A cysteine at the end of a helix sat in the patch where an antibody Fv was modelled against RelE, an addiction module toxin from Pseudomonadota. Every structure and binding effect described here was computed, not measured.

Target sequence: MHIISRTKILQAQRDFTDCSGALEQWYRLTKRVQWQNFAEVKACFPAVDKVGDKYVFDVGGNKLRLIAAIHFNTGKVFVRAVMTHKAYDRGDWK

Starting Fv: VH: QVQLVQSGAELKKPGASVKLSCKASGYTFTYYTISWVKQATGQGLEWIGEIFALHNLIYYNEKFKGRATLTADKSTSTAYMELRSLRSEDSAVYFCARSQPMIPIDIWGTGTTVTVSS VL: DIQMTQSPSSLSASVGDRVTITCKASDHNGYFLAWYQQKPGQAPRLLISGYSNRDTGVPSRFSGSGTGKDYTLTISSLQPEDFATYYCQQFAFFSRTFGGGTKVEIK

Here is the predicted structure of the unmutated complex.
């Protein structure tokens, strides 16, 4: 997948240093795959949820949520936000 | 029922090669990885590598790079591990095992014994 | 690759004892850690995933915890069927590393 953007991932790694490794692994795996549908996303990240038109990834042992839009037809993943589980539960990403 | 059925025991001479098979059933083969794990008699577990057939992703332990080759046949849901230039220290039980990227191994095969002797 | 130092290499305990096994990672592994049980002549069995989540059918006397690079498997009340070798495994960065194992003997 083409990830837009690495800059948001790098900033999240600085903001959440204890999860920097988990964010790097999410990036590296996502960059190396070509997903055709949600089932293939779940094959890589079993804890992923689809919420409306967004995909919500569990990163760092349930510490972070990575929120993305995925365009399967163009092979693009747009990183919208990376936040704590608590911030996500409050709905701060809406 | 999820199963990993491994090929039978192998007796080899030093310098030969062996190709082990692992047939998966009861799940969508391409949505999971197959890892290979070595255990010599009375020894610990050593990861050899894994293959994710859906995306043709293959990862190796550095110790086995150049000697081990992982392949998969999607049509038969079968994974293979070939180990070349066999030595006596390659005598072990070799497990295949199901996992997913960054997920622990949840299902283990029964193992295949490989004996390398002169 | 991340190395895993598991301790002790062996221990003896009585039925009903609390048993603690530790693994130390050489670097942060992002909490990608699992514990396995292996009985003689058998394939390993998954006990704990995500460093603290019991697998299906695993008795509640098994628990896992972790802080930073240090991970612990605890058996709260050792049973005769818990005679086995236990392994930790890290699986960060598309690589898997087992600890050296802990043989638990019941006396």
């Amino acid at each position: 997948m083409h990830i837009i953007s690495r800059t948001k991932i790098l900033q999240a790694q600085r903001d959440f240093t204890d999860c920097s490794g988990a964010l790097e692994q999410w990036y590296r795996l996502t960059k190396r795959v070509q997903w055709q549908n949600f089932a293939e996303v779940k094959a890589c990240f079993p804890a992923v949820d689809k919420v409306g038109d967004k995909y919500v990834f569990d990163v760092g042992g349930n510490k972070l949520r990575l929120i993305a839009a995925i365009h399967f037809n163009t092979g693009k993943v747009f990183v919208r936000a990376v936040m704590t589980h608590k911030a996500y539960d409050r709905g701060d990403w809406k | 029922q999820v199963q990993l059925v491994q090929s039978g025991a192998e007796l080899k001479k030093p310098g030969a090669s062996v190709k082990l098979s692992c047939k998966a059933s009861g799940y969508t083969f391409t949505y999971y990885t197959i890892s290979w794990v070595k255990q010599a008699t009375g020894q610990g577990l050593e990861w050899i590598g894994e293959i994710f057939a859906l995306h043709n992703l293959i990862y190796y332990n550095e110790k086995f790079k150049g000697r081990a080759t992982l392949t998969a046949d999607k049509s038969t849901s079968t994974a293979y591990m070939e180990l070349r230039s066999l030595r006596s220290e390659d005598s072990a039980v070799y497990f295949c095992a199901r996992s997913q990227p960054m997920i622990p191994i949840d299902i283990w095969g029964t193992g295949t014994t490989v004996t390398v002797s002169s | 690759d991340i190395q895993m130092t598991q301790s002790p290499s062996s221990l003896s305990a009585s039925v009903g004892d609390r048993v603690t096994i530790t693994c130390k990672a050489s670097d942060h592994n992002g909490y990608f850690l699992a514990w396995y049980q292996q009985k003689p002549g058998q394939a390993p069995r998954l006990l704990i995933s995500g460093y603290s989540n019991r697998d299906t059918g695993v008795p509640s006397r098994f628990s896992g915890s972790g802080t930073g690079k240090d991970y612990t498997l605890t058996i709260s009340s050792l049973q005769p069927e818990d005679f086995a070798t236990y392994y930790c495994q890290q699986f960060a960065f598309f690589s898997r590393t087992f600890g050296g194992g802990t043989k638990v003997e019941i006396k």

H: and L: mark the antibody's heavy and light chains, and target residues, like that cysteine, C44, have no prefix. Numbering is sequential along each chain. The starting Fv served as the current lead until something outranked it.

Trial 1 paired H:P101E with L:Y31N and ranked far worse than the start. The proline had rested against L29 and the tyrosine against K63. The variant could not be placed reliably on the target, so its contacts were unknown and neither swap could be singled out.

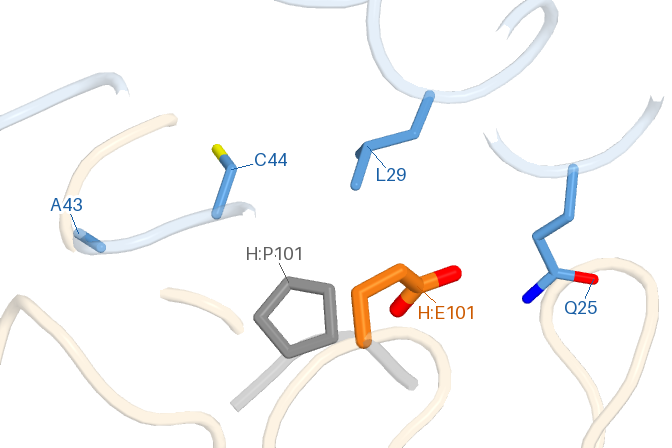
H:P101E near target Q25, L29, A43 and C44, with the old side chain gray, the new one orange and target residues blue. In every panel, a dashed line is a polar contact in that particular model; only those that persist from model to model count as bonds in the text.

Trial 2, H:F52W with L:F32S, was strongly disfavored by the calculation. H:F52 had covered A43 and C44, while L:F32 had met A22 and Q25. Enlarging one ring and removing the other may have spoiled the fit, but no dependable complex emerged to show how.

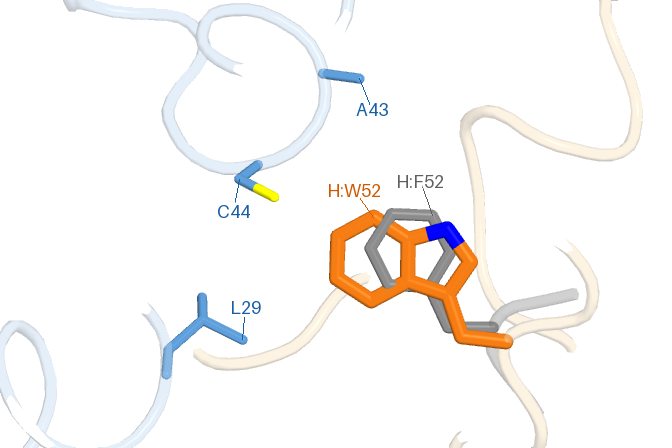
H:F52W near target L29, A43 and C44.

In trial 3, H:Q100H scored far below the current lead. The glutamine had hydrogen-bonded to the backbone of A43. Histidine kept that bond, added one to the C44 backbone and packed against C44 and P46. Elsewhere, some contacts formed, but packing was lost between H:Y31 and A39, H:Y59 and R32, and L:F93 and Q25. The local gains may have cost the wider fit.

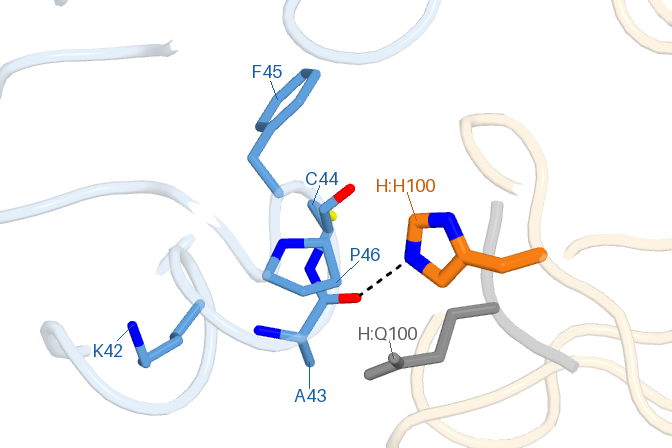
H:Q100H beside the target stretch from K42 to P46.

Trial 4 tried H:Y31I, which was predicted to diminish binding sharply. This CDR-H1 tyrosine had lain across A39 and A43, a helical turn apart. Alanines leave a shallow surface that plausibly suits a flat ring better than a branched chain, though the variant gave no trustworthy pose.

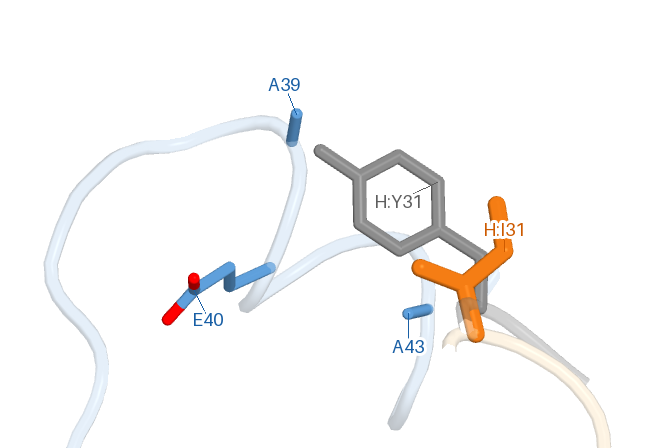
H:Y31I near target A39, E40 and A43.

Trial 5, L:A92L, ranked better and became the current lead. The alanine in CDR-L3 had only grazed Q25. Leucine reached both G21 and Q25, and neighboring L:F93 picked up R28. Glycine leaves a helix's backbone exposed, and the longer side chain probably filled that hollow.

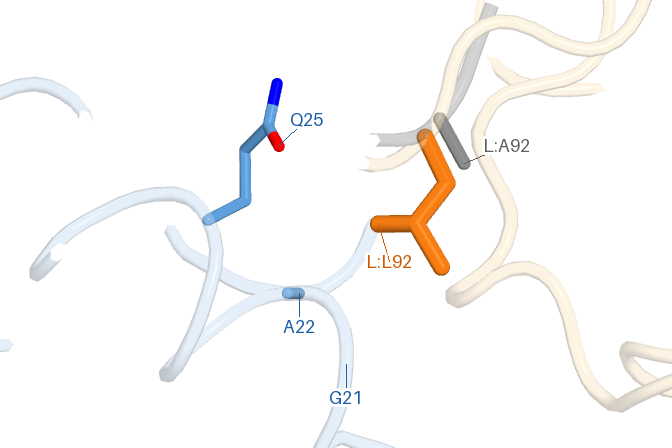
L:A92L with target G21, A22 and Q25.

Trial 6 made the swap H:Y59K, and the calculation heavily disfavored it. The CDR-H2 tyrosine had hydrogen-bonded to R32, whereas lysine found no lasting partner, and H:F52 also slipped off A43. A positive charge was probably unwelcome beside the arginine.

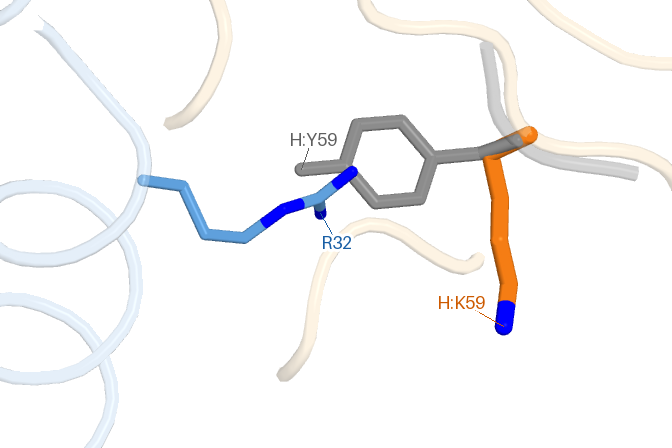
H:Y59K and target R32.

In trial 7, L:G30E was predicted to boost binding and was kept. The CDR-L1 glycine had scarcely reached A22, but glutamate formed a salt bridge with K63. Next door, L:Y31 gained G60 and G61, although H:I103 lost P46. Pairing opposite charges offered a likely explanation.

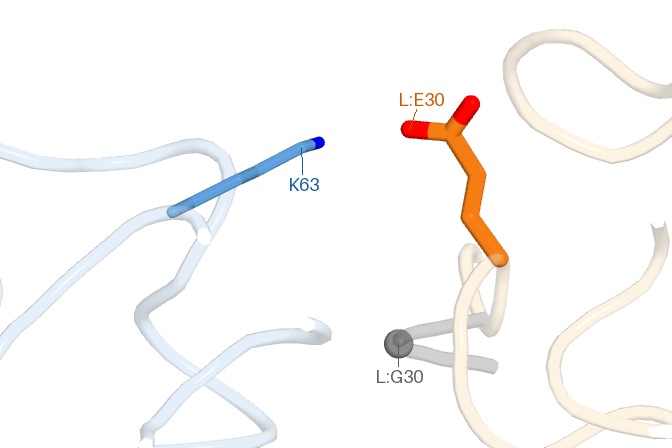
L:G30E and target K63, with the old binder overlaid on the new pose.

Trial 8 combined H:H55F with L:F93G and scored above the current lead, so both were carried forward. The CDR-H2 histidine had touched only V33; phenylalanine spread across V33, W35 and C44, a hydrophobic patch suited to a nonpolar ring. In CDR-L3, glycine gave up packing on G21, E24 and R28 and a backbone hydrogen bond to Q25, while L:E30 gained contact with D18 and a bond to the S20 backbone. The new ring looked helpful, but neither swap was tested alone.

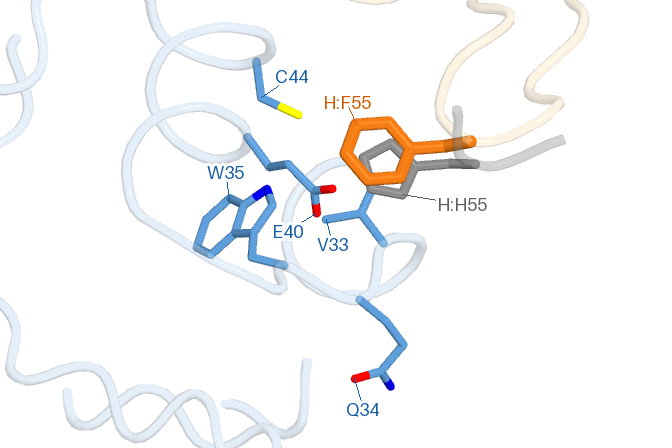
H:H55F with target V33, Q34, W35, E40 and C44.

Trial 9, L:D55H, left the ranking essentially unchanged and was not adopted. Neither residue at this CDR-L2 position engaged the target consistently, which probably explained why losing the charge mattered so little.

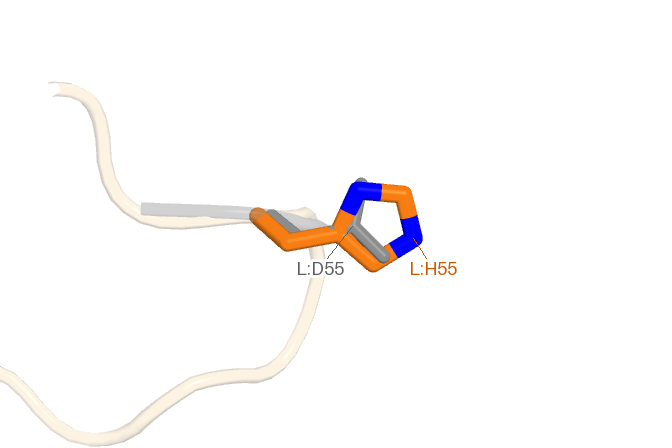
L:D55H, with no target residue near enough to draw.

Trial 10 brought together H:S99G, H:Q100H and H:M102F in CDR-H3, and ranked worse. Position H:99 had no stable target contact before or after. Histidine added a bond to the A43 backbone and packing on C44, and phenylalanine extended the methionine's Q25 contact to W26, L29 and F45. However, H:Y31 lost A39, and H:F52 lost A43 and C44. The bulkier loop may have displaced those rings.

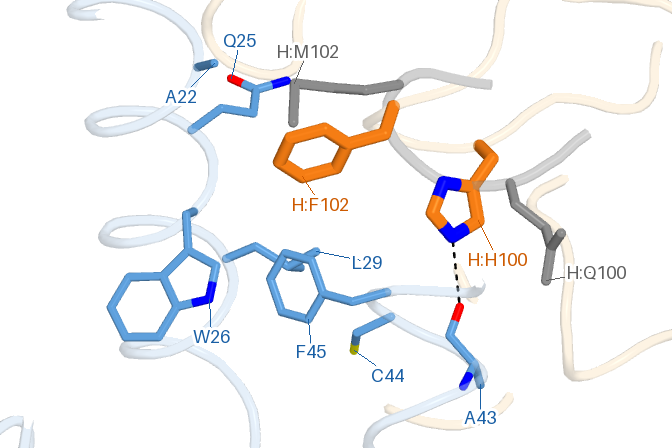
H:M102F and H:Q100H among target residues including Q25, W26, L29, A43, C44 and F45.

With L:Y31R, L:F32W and L:L92I, trial 11 scored far below the current lead. Arginine put a positive charge near K63, which the tyrosine had merely brushed. Tryptophan traded A22 and G60 for G61, and isoleucine lost the leucine's hold on G21. L:E30 also came away from D18, C19 and S20. Repulsion and poorer packing could both have contributed.

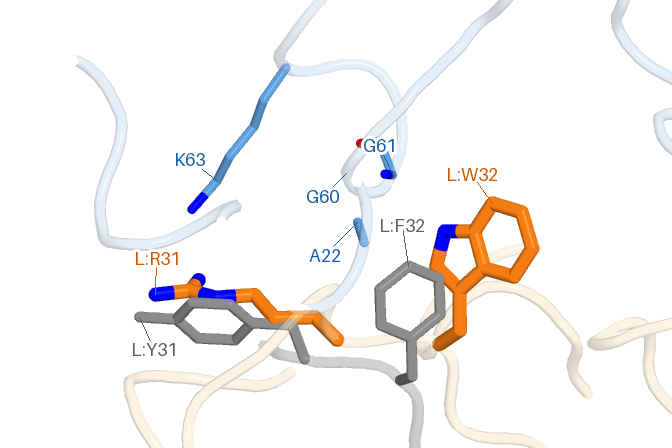
L:F32W and L:Y31R with target A22, G60, G61 and K63.

Trial 12 tested H:F52A, and predicted binding diminished greatly. Alanine could not maintain the ring's contacts with A43 and C44, and H:Y31 lost A43 too. As a lone swap, it suggested that this phenylalanine anchored the heavy chain against the helix.

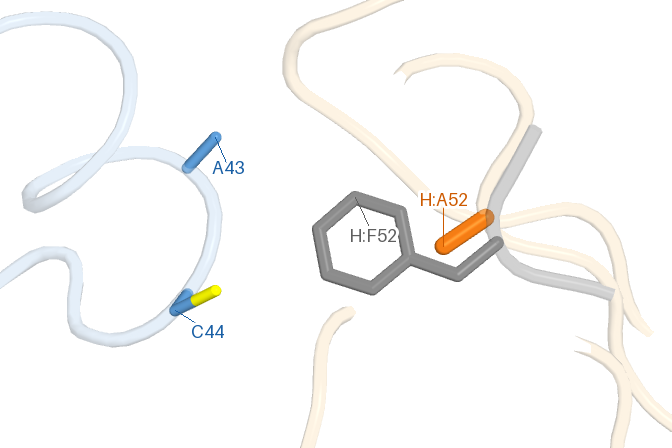
H:F52A facing target A43 and C44.

Trial 13, H:Q100H plus H:M102F, was disfavored by the calculation. Phenylalanine again reached W26, L29 and F45, while histidine exchanged packing on P46 for C44 and bonded to the A43 and C44 backbones. This time H:S99 was intact and H:F52 held its contacts, so neither change was needed for a setback. Every histidine variant at H:100 separated H:Y31 from A39, a possible shared cause.

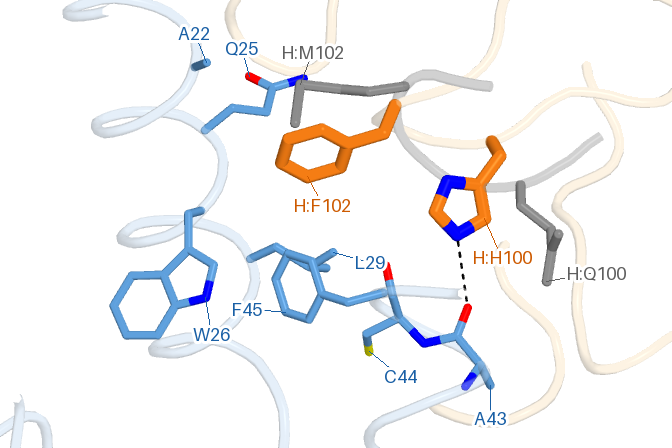
H:M102F and H:Q100H near target A22, Q25, W26, L29 and A43 through F45.

Trial 14 introduced H:I105L, L:F32Y and L:F91Y, ranked better and became the current lead. L:Y32 preserved the phenylalanine's packing on A22 and G60 and added hydrogen bonds to the backbones of G60 and G61. Glycine loops leave their backbone accessible, making the new hydroxyl a plausible contributor. Positions H:105 and L:91 had no persistent target contact before or after, but indirect effects could not be excluded.

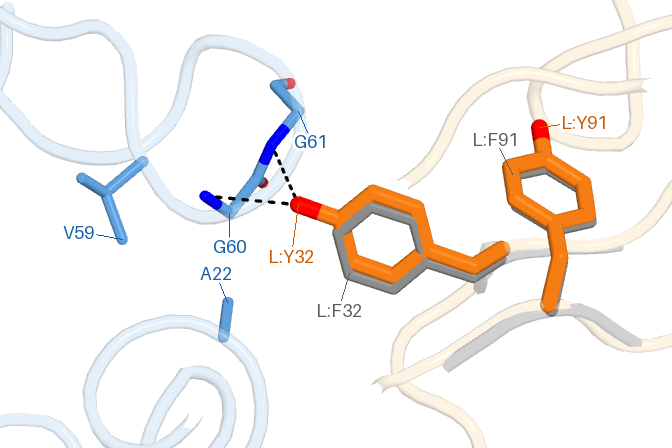
L:F32Y and L:F91Y with target A22, V59, G60 and G61.

Trial 15 restored two starting residues through H:F55H and L:E30G, and ranked far worse. Histidine retained V33 but lost W35 and C44. The glutamate had by then settled against D18, C19 and G21, bonding to the backbones of S20, G21 and A22. These residues began a helix, where free amide groups typically welcome a carboxylate. Glycine managed only glancing contacts. Both losses probably mattered, though their shares could not be separated.

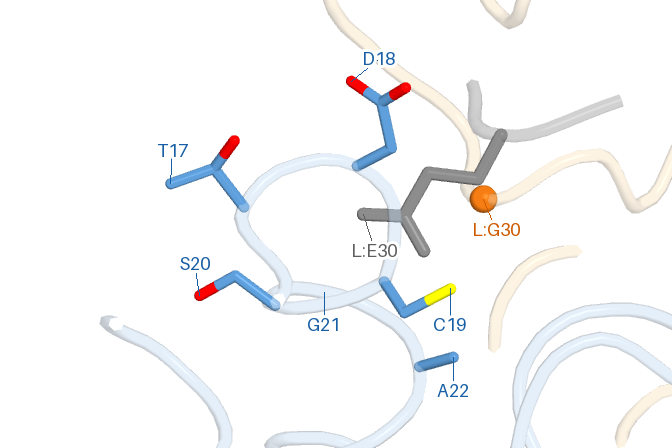
L:E30G beside the target stretch from T17 to A22.

The best design came from trial 14. It carried H:H55F, H:I105L, L:G30E, L:F32Y, L:F91Y, L:A92L and L:F93G, ranked far better than the start, and had a confidently predicted interface.

Final Fv: VH: QVQLVQSGAELKKPGASVKLSCKASGYTFTYYTISWVKQATGQGLEWIGEIFALFNLIYYNEKFKGRATLTADKSTSTAYMELRSLRSEDSAVYFCARSQPMIPLDIWGTGTTVTVSS VL: DIQMTQSPSSLSASVGDRVTITCKASDHNEYYLAWYQQKPGQAPRLLISGYSNRDTGVPSRFSGSGTGKDYTLTISSLQPEDFATYYCQQYLGFSRTFGGGTKVEIK

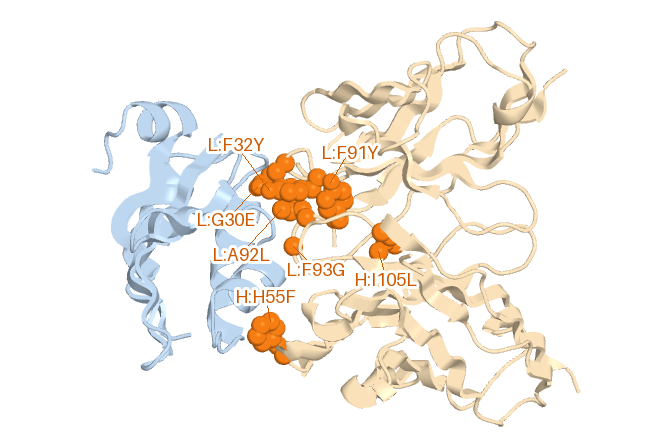
The final complex, with the target pale blue, the binder pale orange and side chains that differ from the start as orange spheres.

For a binder to this face of RelE, the predictions favored aromatic rings on the heavy chain: tyrosine at H:31 over A39 and A43, phenylalanine at H:52 over A43 and C44, and probably phenylalanine at H:55 against V33, W35 and C44. Tyrosine was preferred to lysine at H:59, although its bond to R32 was absent from the final model. H:Q100, H:P101 and H:M102 stayed as they began, packing between the target's helices and against P46.

On the light chain, the predictions favored glutamate at L:30, within reach of K63 or the helix start at S20, and leucine at L:92 against G21. Tyrosine at L:32, bonding to the G60–G61 backbone, was supported only in combination. The calculations argued against trimming the rings at H:31 and H:52, against histidine at H:100 despite its added contacts, and against positive charges near R32 or, less certainly, K63.